An arginine near the end of a helix lies at the center of this site, on a ferritin-like domain-containing protein from Rhizobiaceae. The binder is a nanobody (VHH), numbered sequentially along its chain rather than by an antibody scheme. All structures and binding effects described here are computed, and none has been measured.

Target sequence: MAHTQDHFANWLRDAHGLEEQAVTMLAAQARRIENYPLLKARIEEHLAETKGHVQALQSLLDKLPNGRTSILKDVTGRLSATLQGLGGALTHDEVVKGAMAAYAFEHVEIATYRVLIAAADELGEVEAKAVFEDILADEVAMASWLEENLDDTTRLFLMRDERELQAKR

Starting nanobody: QVQLVESGGGLVQSGDSLRLSCTASGRTFRLDDMGWYRQAPGKRRELVADIDDDGRTNYADSVKGRFTISRDNTKDTVYLQMNSLKPEDTAVYYCNALSGESEKPYWGKGTQVTVSS

In silico complex, binder last:
Amino acid sequence: MAHTQDHFANWLRDAHGLEEQAVTMLAAQARRIENYPLLKARIEEHLAETKGHVQALQSLLDKLPNGRTSILKDVTGRLSATLQGLGGALTHDEVVKGAMAAYAFEHVEIATYRVLIAAADELGEVEAKAVFEDILADEVAMASWLEENLDDTTRLFLMRDERELQAKR
Amino acid sequence: QVQLVESGGGLVQSGDSLRLSCTASGRTFRLDDMGWYRQAPGKRRELVADIDDDGRTNYADSVKGRFTISRDNTKDTVYLQMNSLKPEDTAVYYCNALSGESEKPYWGKGTQVTVSS
Repeated sequence: MAHTQDHFANWLRDAHGLEEQAVTMLAAQARRIENYPLLKARIEEHLAETKGHVQALQSLLDKLPNGRTSILKDVTGRLSATLQGLGGALTHDEVVKGAMAAYAFEHVEIATYRVLIAAADELGEVEAKAVFEDILADEVAMASWLEENLDDTTRLFLMRDERELQAKR
Repeated sequence: QVQLVESGGGLVQSGDSLRLSCTASGRTFRLDDMGWYRQAPGKRRELVADIDDDGRTNYADSVKGRFTISRDNTKDTVYLQMNSLKPEDTAVYYCNALSGESEKPYWGKGTQVTVSS
């Protein structure tokens, strides 16, 4: 159980770091989107959800007895750099690349919470498990929304671009 | 809901002129751009011409110099003046509109233009 507790603590720190990166990414996307109002609105809604996730995870982290240095910053940094490469802010197709990055990020989060739920169950961490299940539902809903709306975003970008309208964002 | 209604299609002879109209109704938000696509049998739908809310126009190479798009914002209507028509211009012509307030483009039902030799 000591090894399981250590993995759980590390994965919880990883999830918190991912949620903080998601806040940064979603906030930047929300500020930049101009011509894709349904996407903008959903990102704004999910940004508010994600801020709540950060607070819920921080509350769980505050209960940990372990004061060890987390490896989270190194992992979060590499993941952030990968997702920034997808974000597309310097490219003509920014809105499409941004939606792709958001969709990919949601699936990283979904995987993370499924791992955390299994670990919480093995440890009998009933409160933590319930928190993860609530967050997972938000992440699945966002991933499903993006999956259902990528086609429309892409088609609108292509039409605006062909007509020499502002399409990037 | 925005509805786009085309009119002015028909059967004409090569060299004739025809004017298409498209009126937007039912909207509660601004249309950034209005225009015309066409689709001939067995071909992909292609952009013919468009005009934005500032009056900037764009034309397909195949119609430049023969077709003129214009817009009357007081009537929410876009026009396509088609001069020197050729049999190759035979197609269903579709009105189309884009808005920065909608994720989906708006389409009319189309109007047939047939140019006989």

In the starting model, that arginine, target R163, forms a salt bridge with binder D33 and a hydrogen bond with N96. Binder L47, D50 and L98 lie against it, and R56 hydrogen-bonds to its backbone. Binder Y37, L98, P105 and W107 surround target M159, while binder D32 and K104 pair with target R160 and D152, respectively. Binder E103 reaches a second patch, target Y36 to L39. Each step mutates the running best and is compared with it.

Step 1 combines D52H and R56Y in CDR2, and the variant is predicted to bind more tightly. Binder D52 only grazes target L165, whereas H52 rests against it and hydrogen-bonds to the backbone of target R163. Y56 gives up the arginine's bond to that backbone, instead lying against target E164 and hydrogen-bonding to it. Binder N58 also gains a bond to the R163 backbone, although E103 loses its bond to the backbone of target L39. Rings bearing polar groups plausibly suit this loop by supplying both surface and hydrogen bonds, but their separate contributions are unknown. Both mutations enter the running best.

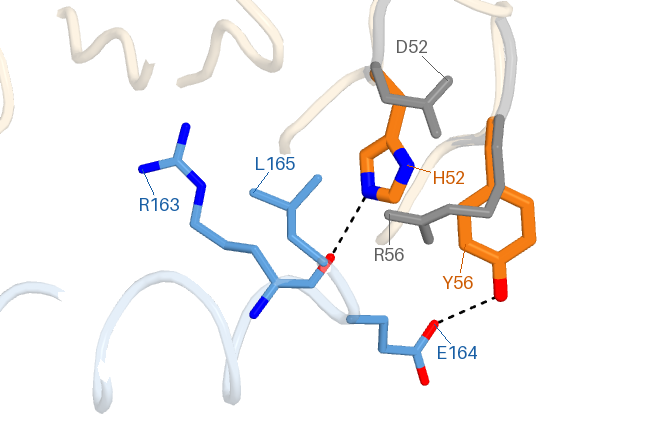
D52H and R56Y beside target R163, E164 and L165, with old side chains in gray, new ones in orange and target residues in blue. The close-ups each come from a single predicted structure, whose polar contacts are dashed; some don't hold up in repeat predictions, and the text doesn't count them.

Step 2, G100Y in CDR3, gives a predicted loss. The glycine lightly brushes target E34, N35, P37 and R160, and the tyrosine finds no lasting partner. Elsewhere, binder D32 and D33 lose their salt bridges and Y37 leaves target M159. New backbone hydrogen bonds from binder D33 and M34 to target R163, and a contact between binder L98 and target L156, apparently do not compensate. The bulky ring may shift how the nanobody sits. G100 is retained.

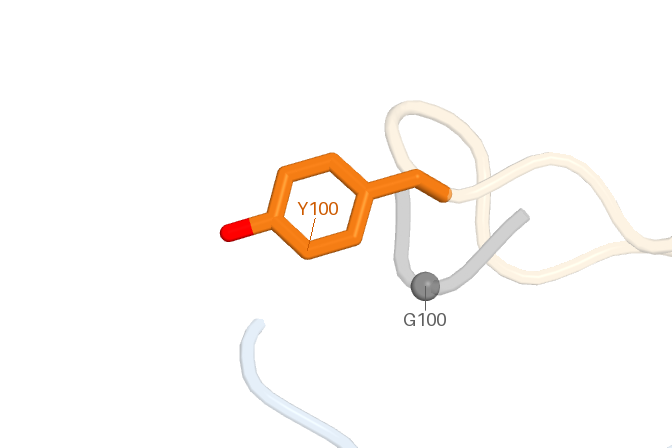
G100Y, with the old binder superimposed on the new pose and no target residue near enough to be drawn.

Step 3 introduces D32Q and G35L in CDR1, and predicted affinity falls sharply. The variant cannot be placed reliably on the target, so its contacts are unknown. Glutamine lacks the charge with which D32 pairs with target R160, and leucine adds bulk where binder G35 sits just within reach of target R163. Either could be responsible, and neither is kept.

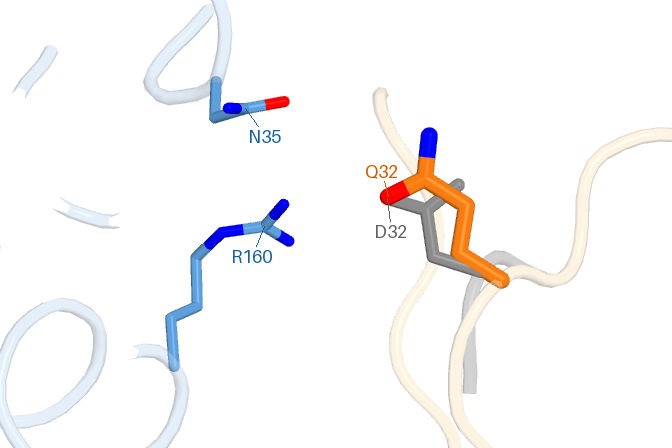
D32Q near target N35 and R160, with the variant superimposed on the earlier design's pose.

Step 4, M34Q in CDR1, leaves predicted binding essentially unchanged. Methionine and glutamine alike have only marginal contact with target R163, which suggests that this side chain contributes little directly to the interface. The running best keeps M34.

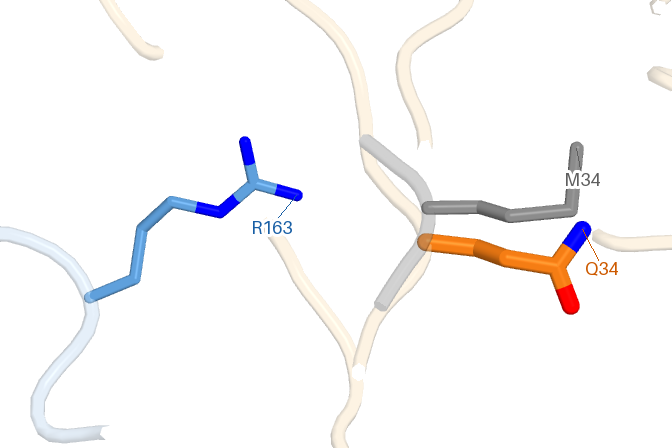
M34Q shown with target R163.

Step 5 makes G35M alone, which is predicted to impair binding severely. No dependable model of the complex results. Binder G35 has little contact with target R163, but its lack of a side chain may leave the room that the arginine needs. This reading also fits the leucine in step 3, without showing that D32Q is harmless. The glycine stays.

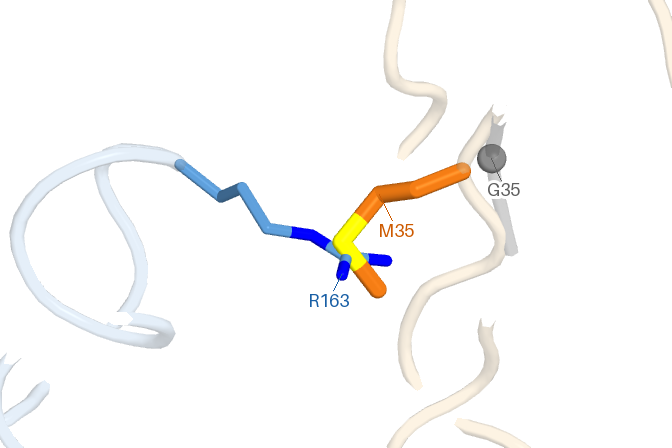
G35M beside target R163, with the variant overlaid on the earlier design's pose.

Step 6 pairs D50Y in CDR2 with N96S in CDR3, for a large predicted loss. The variant's position on the target is uncertain. In the running best, D50 lies against target R163 and N96 hydrogen-bonds to it. Tyrosine removes a negative charge and may crowd the arginine, while serine may be too short to preserve the bond. The two effects cannot be separated, and both mutations are discarded.

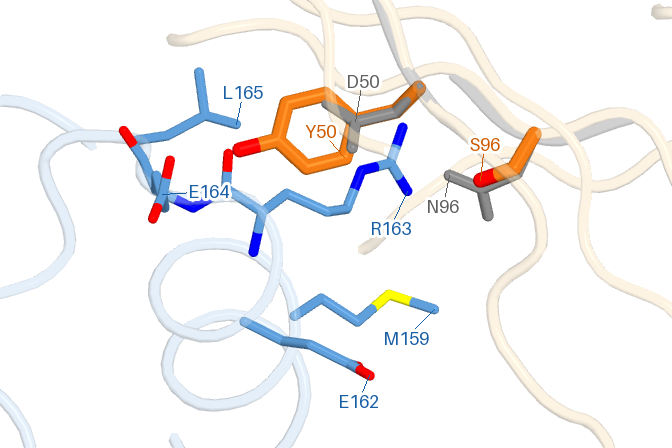
D50Y and N96S with target M159 and E162 to L165, the variant overlaid on the earlier design's pose.

In step 7, D33Q in CDR1 and G100L in CDR3 yield a variant predicted to bind far more weakly. It has no trustworthy pose from which to read contacts. Binder D33 forms a salt bridge with target R163 and touches L165, and the longer, neutral glutamine may fit that space poorly. Leucine also enlarges the peripheral position 100, so this step alone cannot assign the loss. Neither mutation is carried forward.

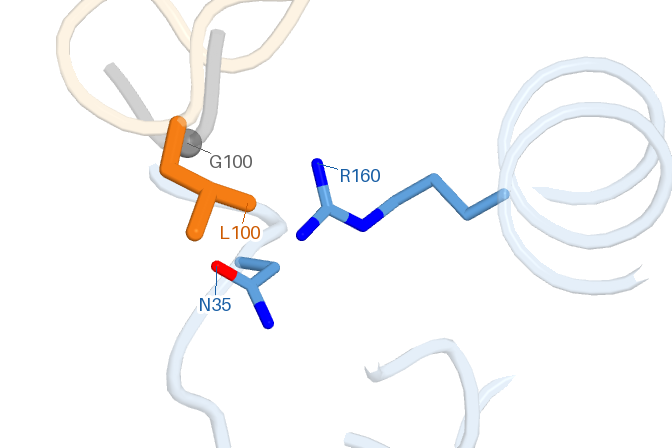
G100L near target N35 and R160, with the variant placed on the earlier design's pose.

Step 8, G100N, has no appreciable effect on predicted affinity. The asparagine settles against target N35, which the glycine only skims, while binder Y37 loses contact with target M159. The changes may offset each other, and position 100 evidently has room for a modest side chain. The running best is unchanged.

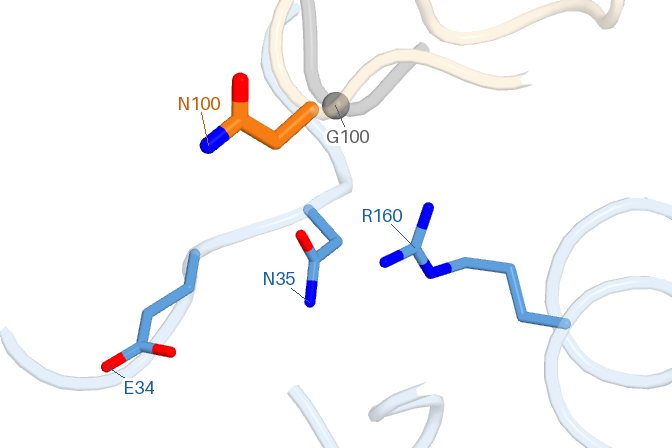
G100N with target E34, N35 and R160.

Step 9, E103D in CDR3, is predicted to improve binding. Both acids lie against target Y36 and L38 and hydrogen-bond to the L38 backbone. Aspartate gives up the glutamate's bond to target T153 and adds one to the backbone of L39, while binder L98 loses contact with target R160. Backbone NH groups at the start of a helix are good partners for a carboxylate, and the shorter side chain probably presents it there with less flexibility to lose. D103 joins the running best.

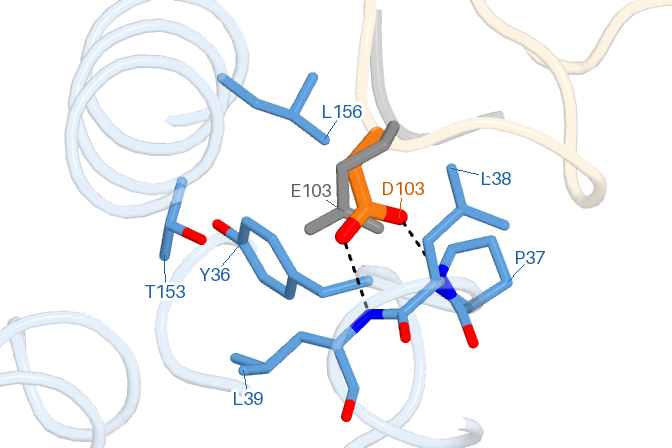
E103D among target Y36, P37, L38, L39, T153 and L156.

With N58T in CDR2 and G100L in CDR3, step 10 is predicted to bind about as well as the running best. Threonine largely withdraws from the contacts of N58, which hydrogen-bonds to the backbone of target R163 and lies against E164. A new salt bridge between binder D50 and R163 may compensate. L100 merely brushes target N35 and P37. Its tolerance here points to D33Q as the likelier cause of the loss in step 7, although the backgrounds differ. Neither mutation is adopted.

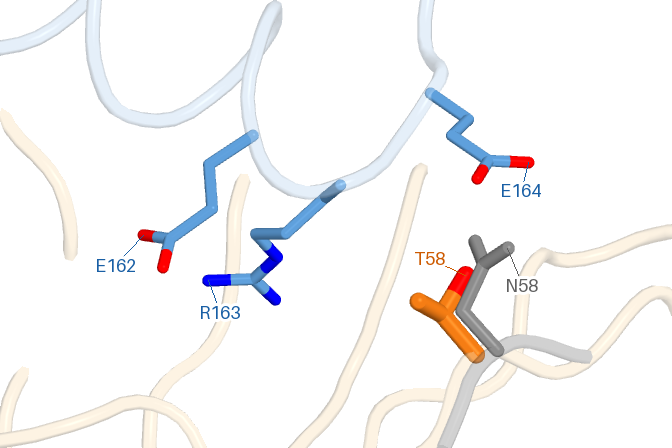
N58T beside target E162, R163 and E164.

Step 11 combines F29S and D33S in CDR1 with G100D and S102V in CDR3, and predicted affinity rises. S33 replaces the salt bridge to target R163 with a hydrogen bond and still touches L165, so a charge is not required at this position. V102 brings a hydrophobic side chain against target L38, whereas the serine only grazes P37 and L156. Binder residue 29 has no persistent target contact before or after, and D100, like the glycine, scarcely reaches target P37. The valine offers the most direct explanation, but no variant isolates it. All four mutations are carried forward.

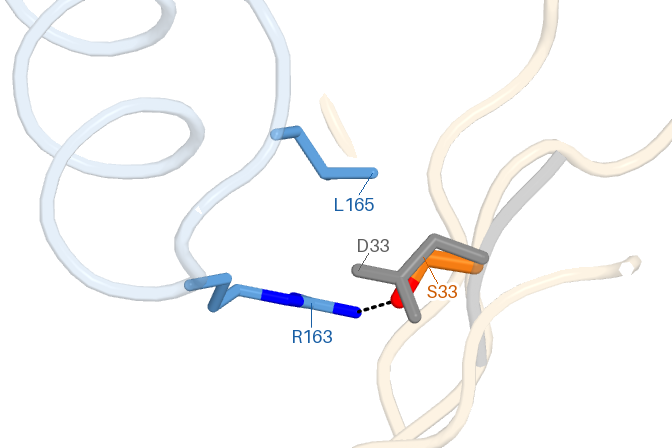
D33S with target R163 and L165.

Step 12, S33N in CDR1 with P105E in CDR3, causes a steep predicted loss. The complex can no longer be modelled with confidence. Asparagine may disturb the serine's hydrogen bond to target R163, although the similarly sized aspartate fits there in earlier designs. Glutamate replaces a rigid, nonpolar proline lying against target M159, putting a charge in a hydrophobic cluster and possibly loosening the loop. That is a plausible cause but is not tested alone. S33 and P105 remain.

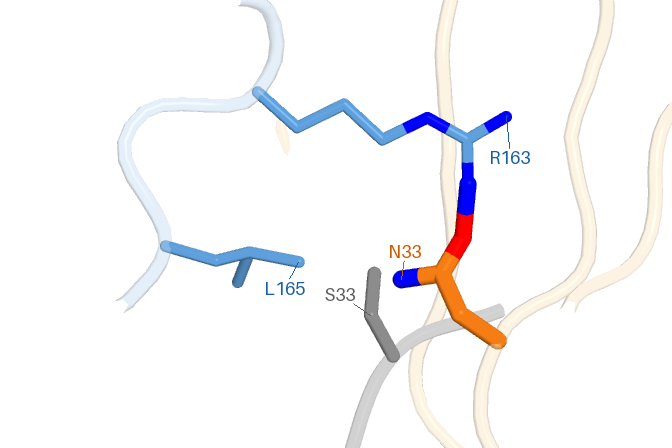
S33N alongside target R163 and L165.

Step 13 makes M34I in CDR1 and Y56H in CDR2, with little change in predicted binding. I34 is as marginal to target R163 as the methionine. H56 loses the tyrosine's hydrogen bond and close contact with target E164, suggesting that these interactions are dispensable in this background. The running best keeps M34 and Y56.

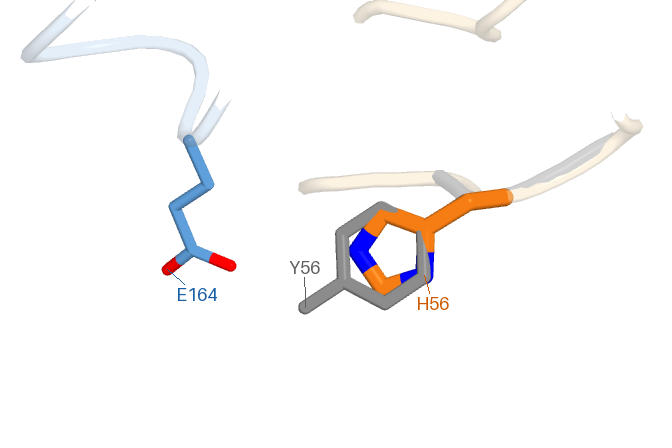
Y56H next to target E164.

In step 14, V102N and D103E in CDR3 are together predicted to weaken binding. N102 still lies against target L38. E103 keeps the aspartate's contacts, including the backbone bonds to L38 and L39, and also reaches target L156, so the contacts alone do not explain the loss. A polar amide may be a poorer neighbor for leucine than valine is, and the direction agrees with the preference for aspartate in step 9. Both mutations are dropped.

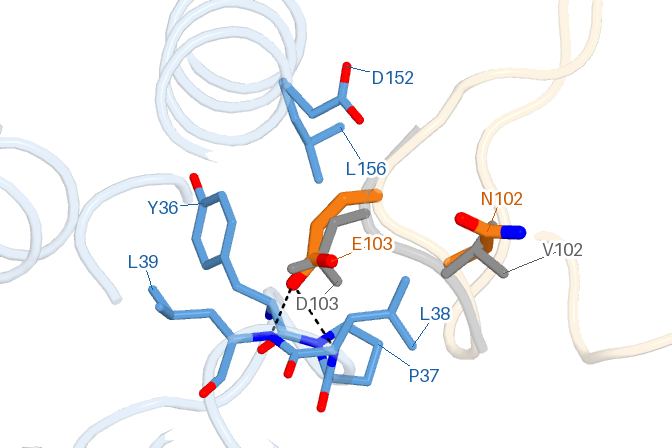
V102N and D103E with target Y36 to L39, D152 and L156.

Step 15 restores four starting residues through S33D, H52D, Y56R and D103E, and the variant is predicted to bind much more weakly. D33 regains its salt bridge with target R163. E103 keeps the backbone bonds and adds contact with target P37 and L156, which binder L98 now also touches. However, D52 and R56 make no sustained target contact, binder N58 loses its bond to the R163 backbone, and Y37 leaves target M159. Disengagement of CDR2 probably contributes, consistent with step 1, though the reversions are not separated. None is kept.

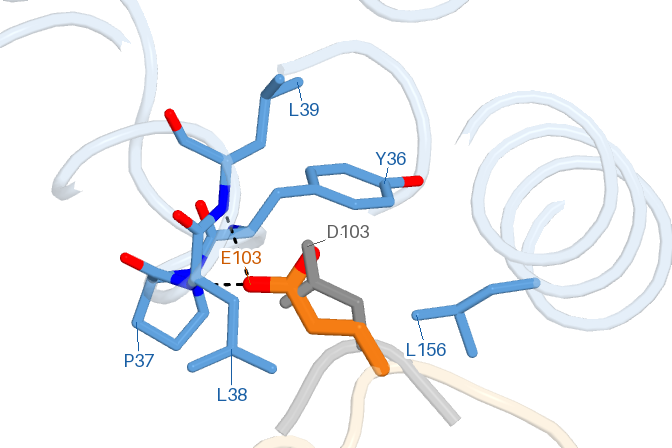
D103E with target Y36 to L39 and L156.

The best design overall comes from step 11 and carries F29S, D33S, D52H, R56Y, G100D, S102V and E103D. It is predicted to bind much more tightly than the starting nanobody, with a confidently modelled interface.

Final nanobody: QVQLVESGGGLVQSGDSLRLSCTASGRTSRLDSMGWYRQAPGKRRELVADIHDDGYTNYADSVKGRFTISRDNTKDTVYLQMNSLKPEDTAVYYCNALSDEVDKPYWGKGTQVTVSS

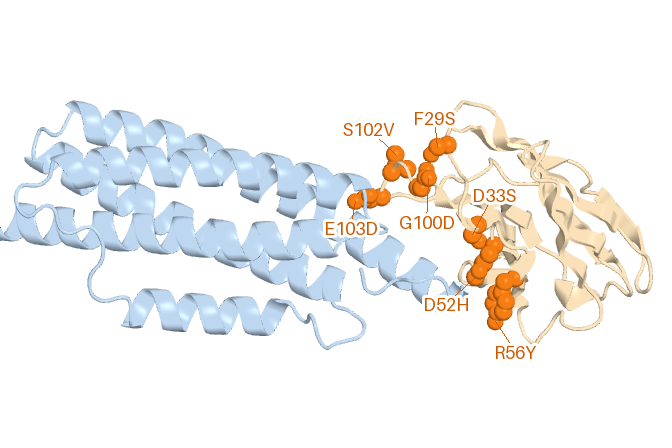
The final complex, with the target in pale blue, the binder in pale orange and side chains that differ from the start as orange spheres.

The predictions favor a binder that encloses target R163 with compact polar side chains, here S33, D50 and N96, flanked by L47 and L98, with glycine at 35. They favor H52 bonding to that arginine's backbone and covering target L165, with either tyrosine or histidine tolerated at 56. Target M159 takes largely nonpolar neighbors, binder Y37, L98, P105 and W107, while binder D32 and K104 complement the charges of target R160 and D152. At target Y36 to L39, the preference is for aspartate over glutamate at binder 103 and, less certainly, a small hydrophobic residue at 102. Binder positions 34 and 100 are more permissive. The clearest things to avoid are a large side chain at 35 and tyrosine at 100. Glutamine at 33, bulk at 50 and a charge at 105 are also suspect, although each appears only alongside another mutation.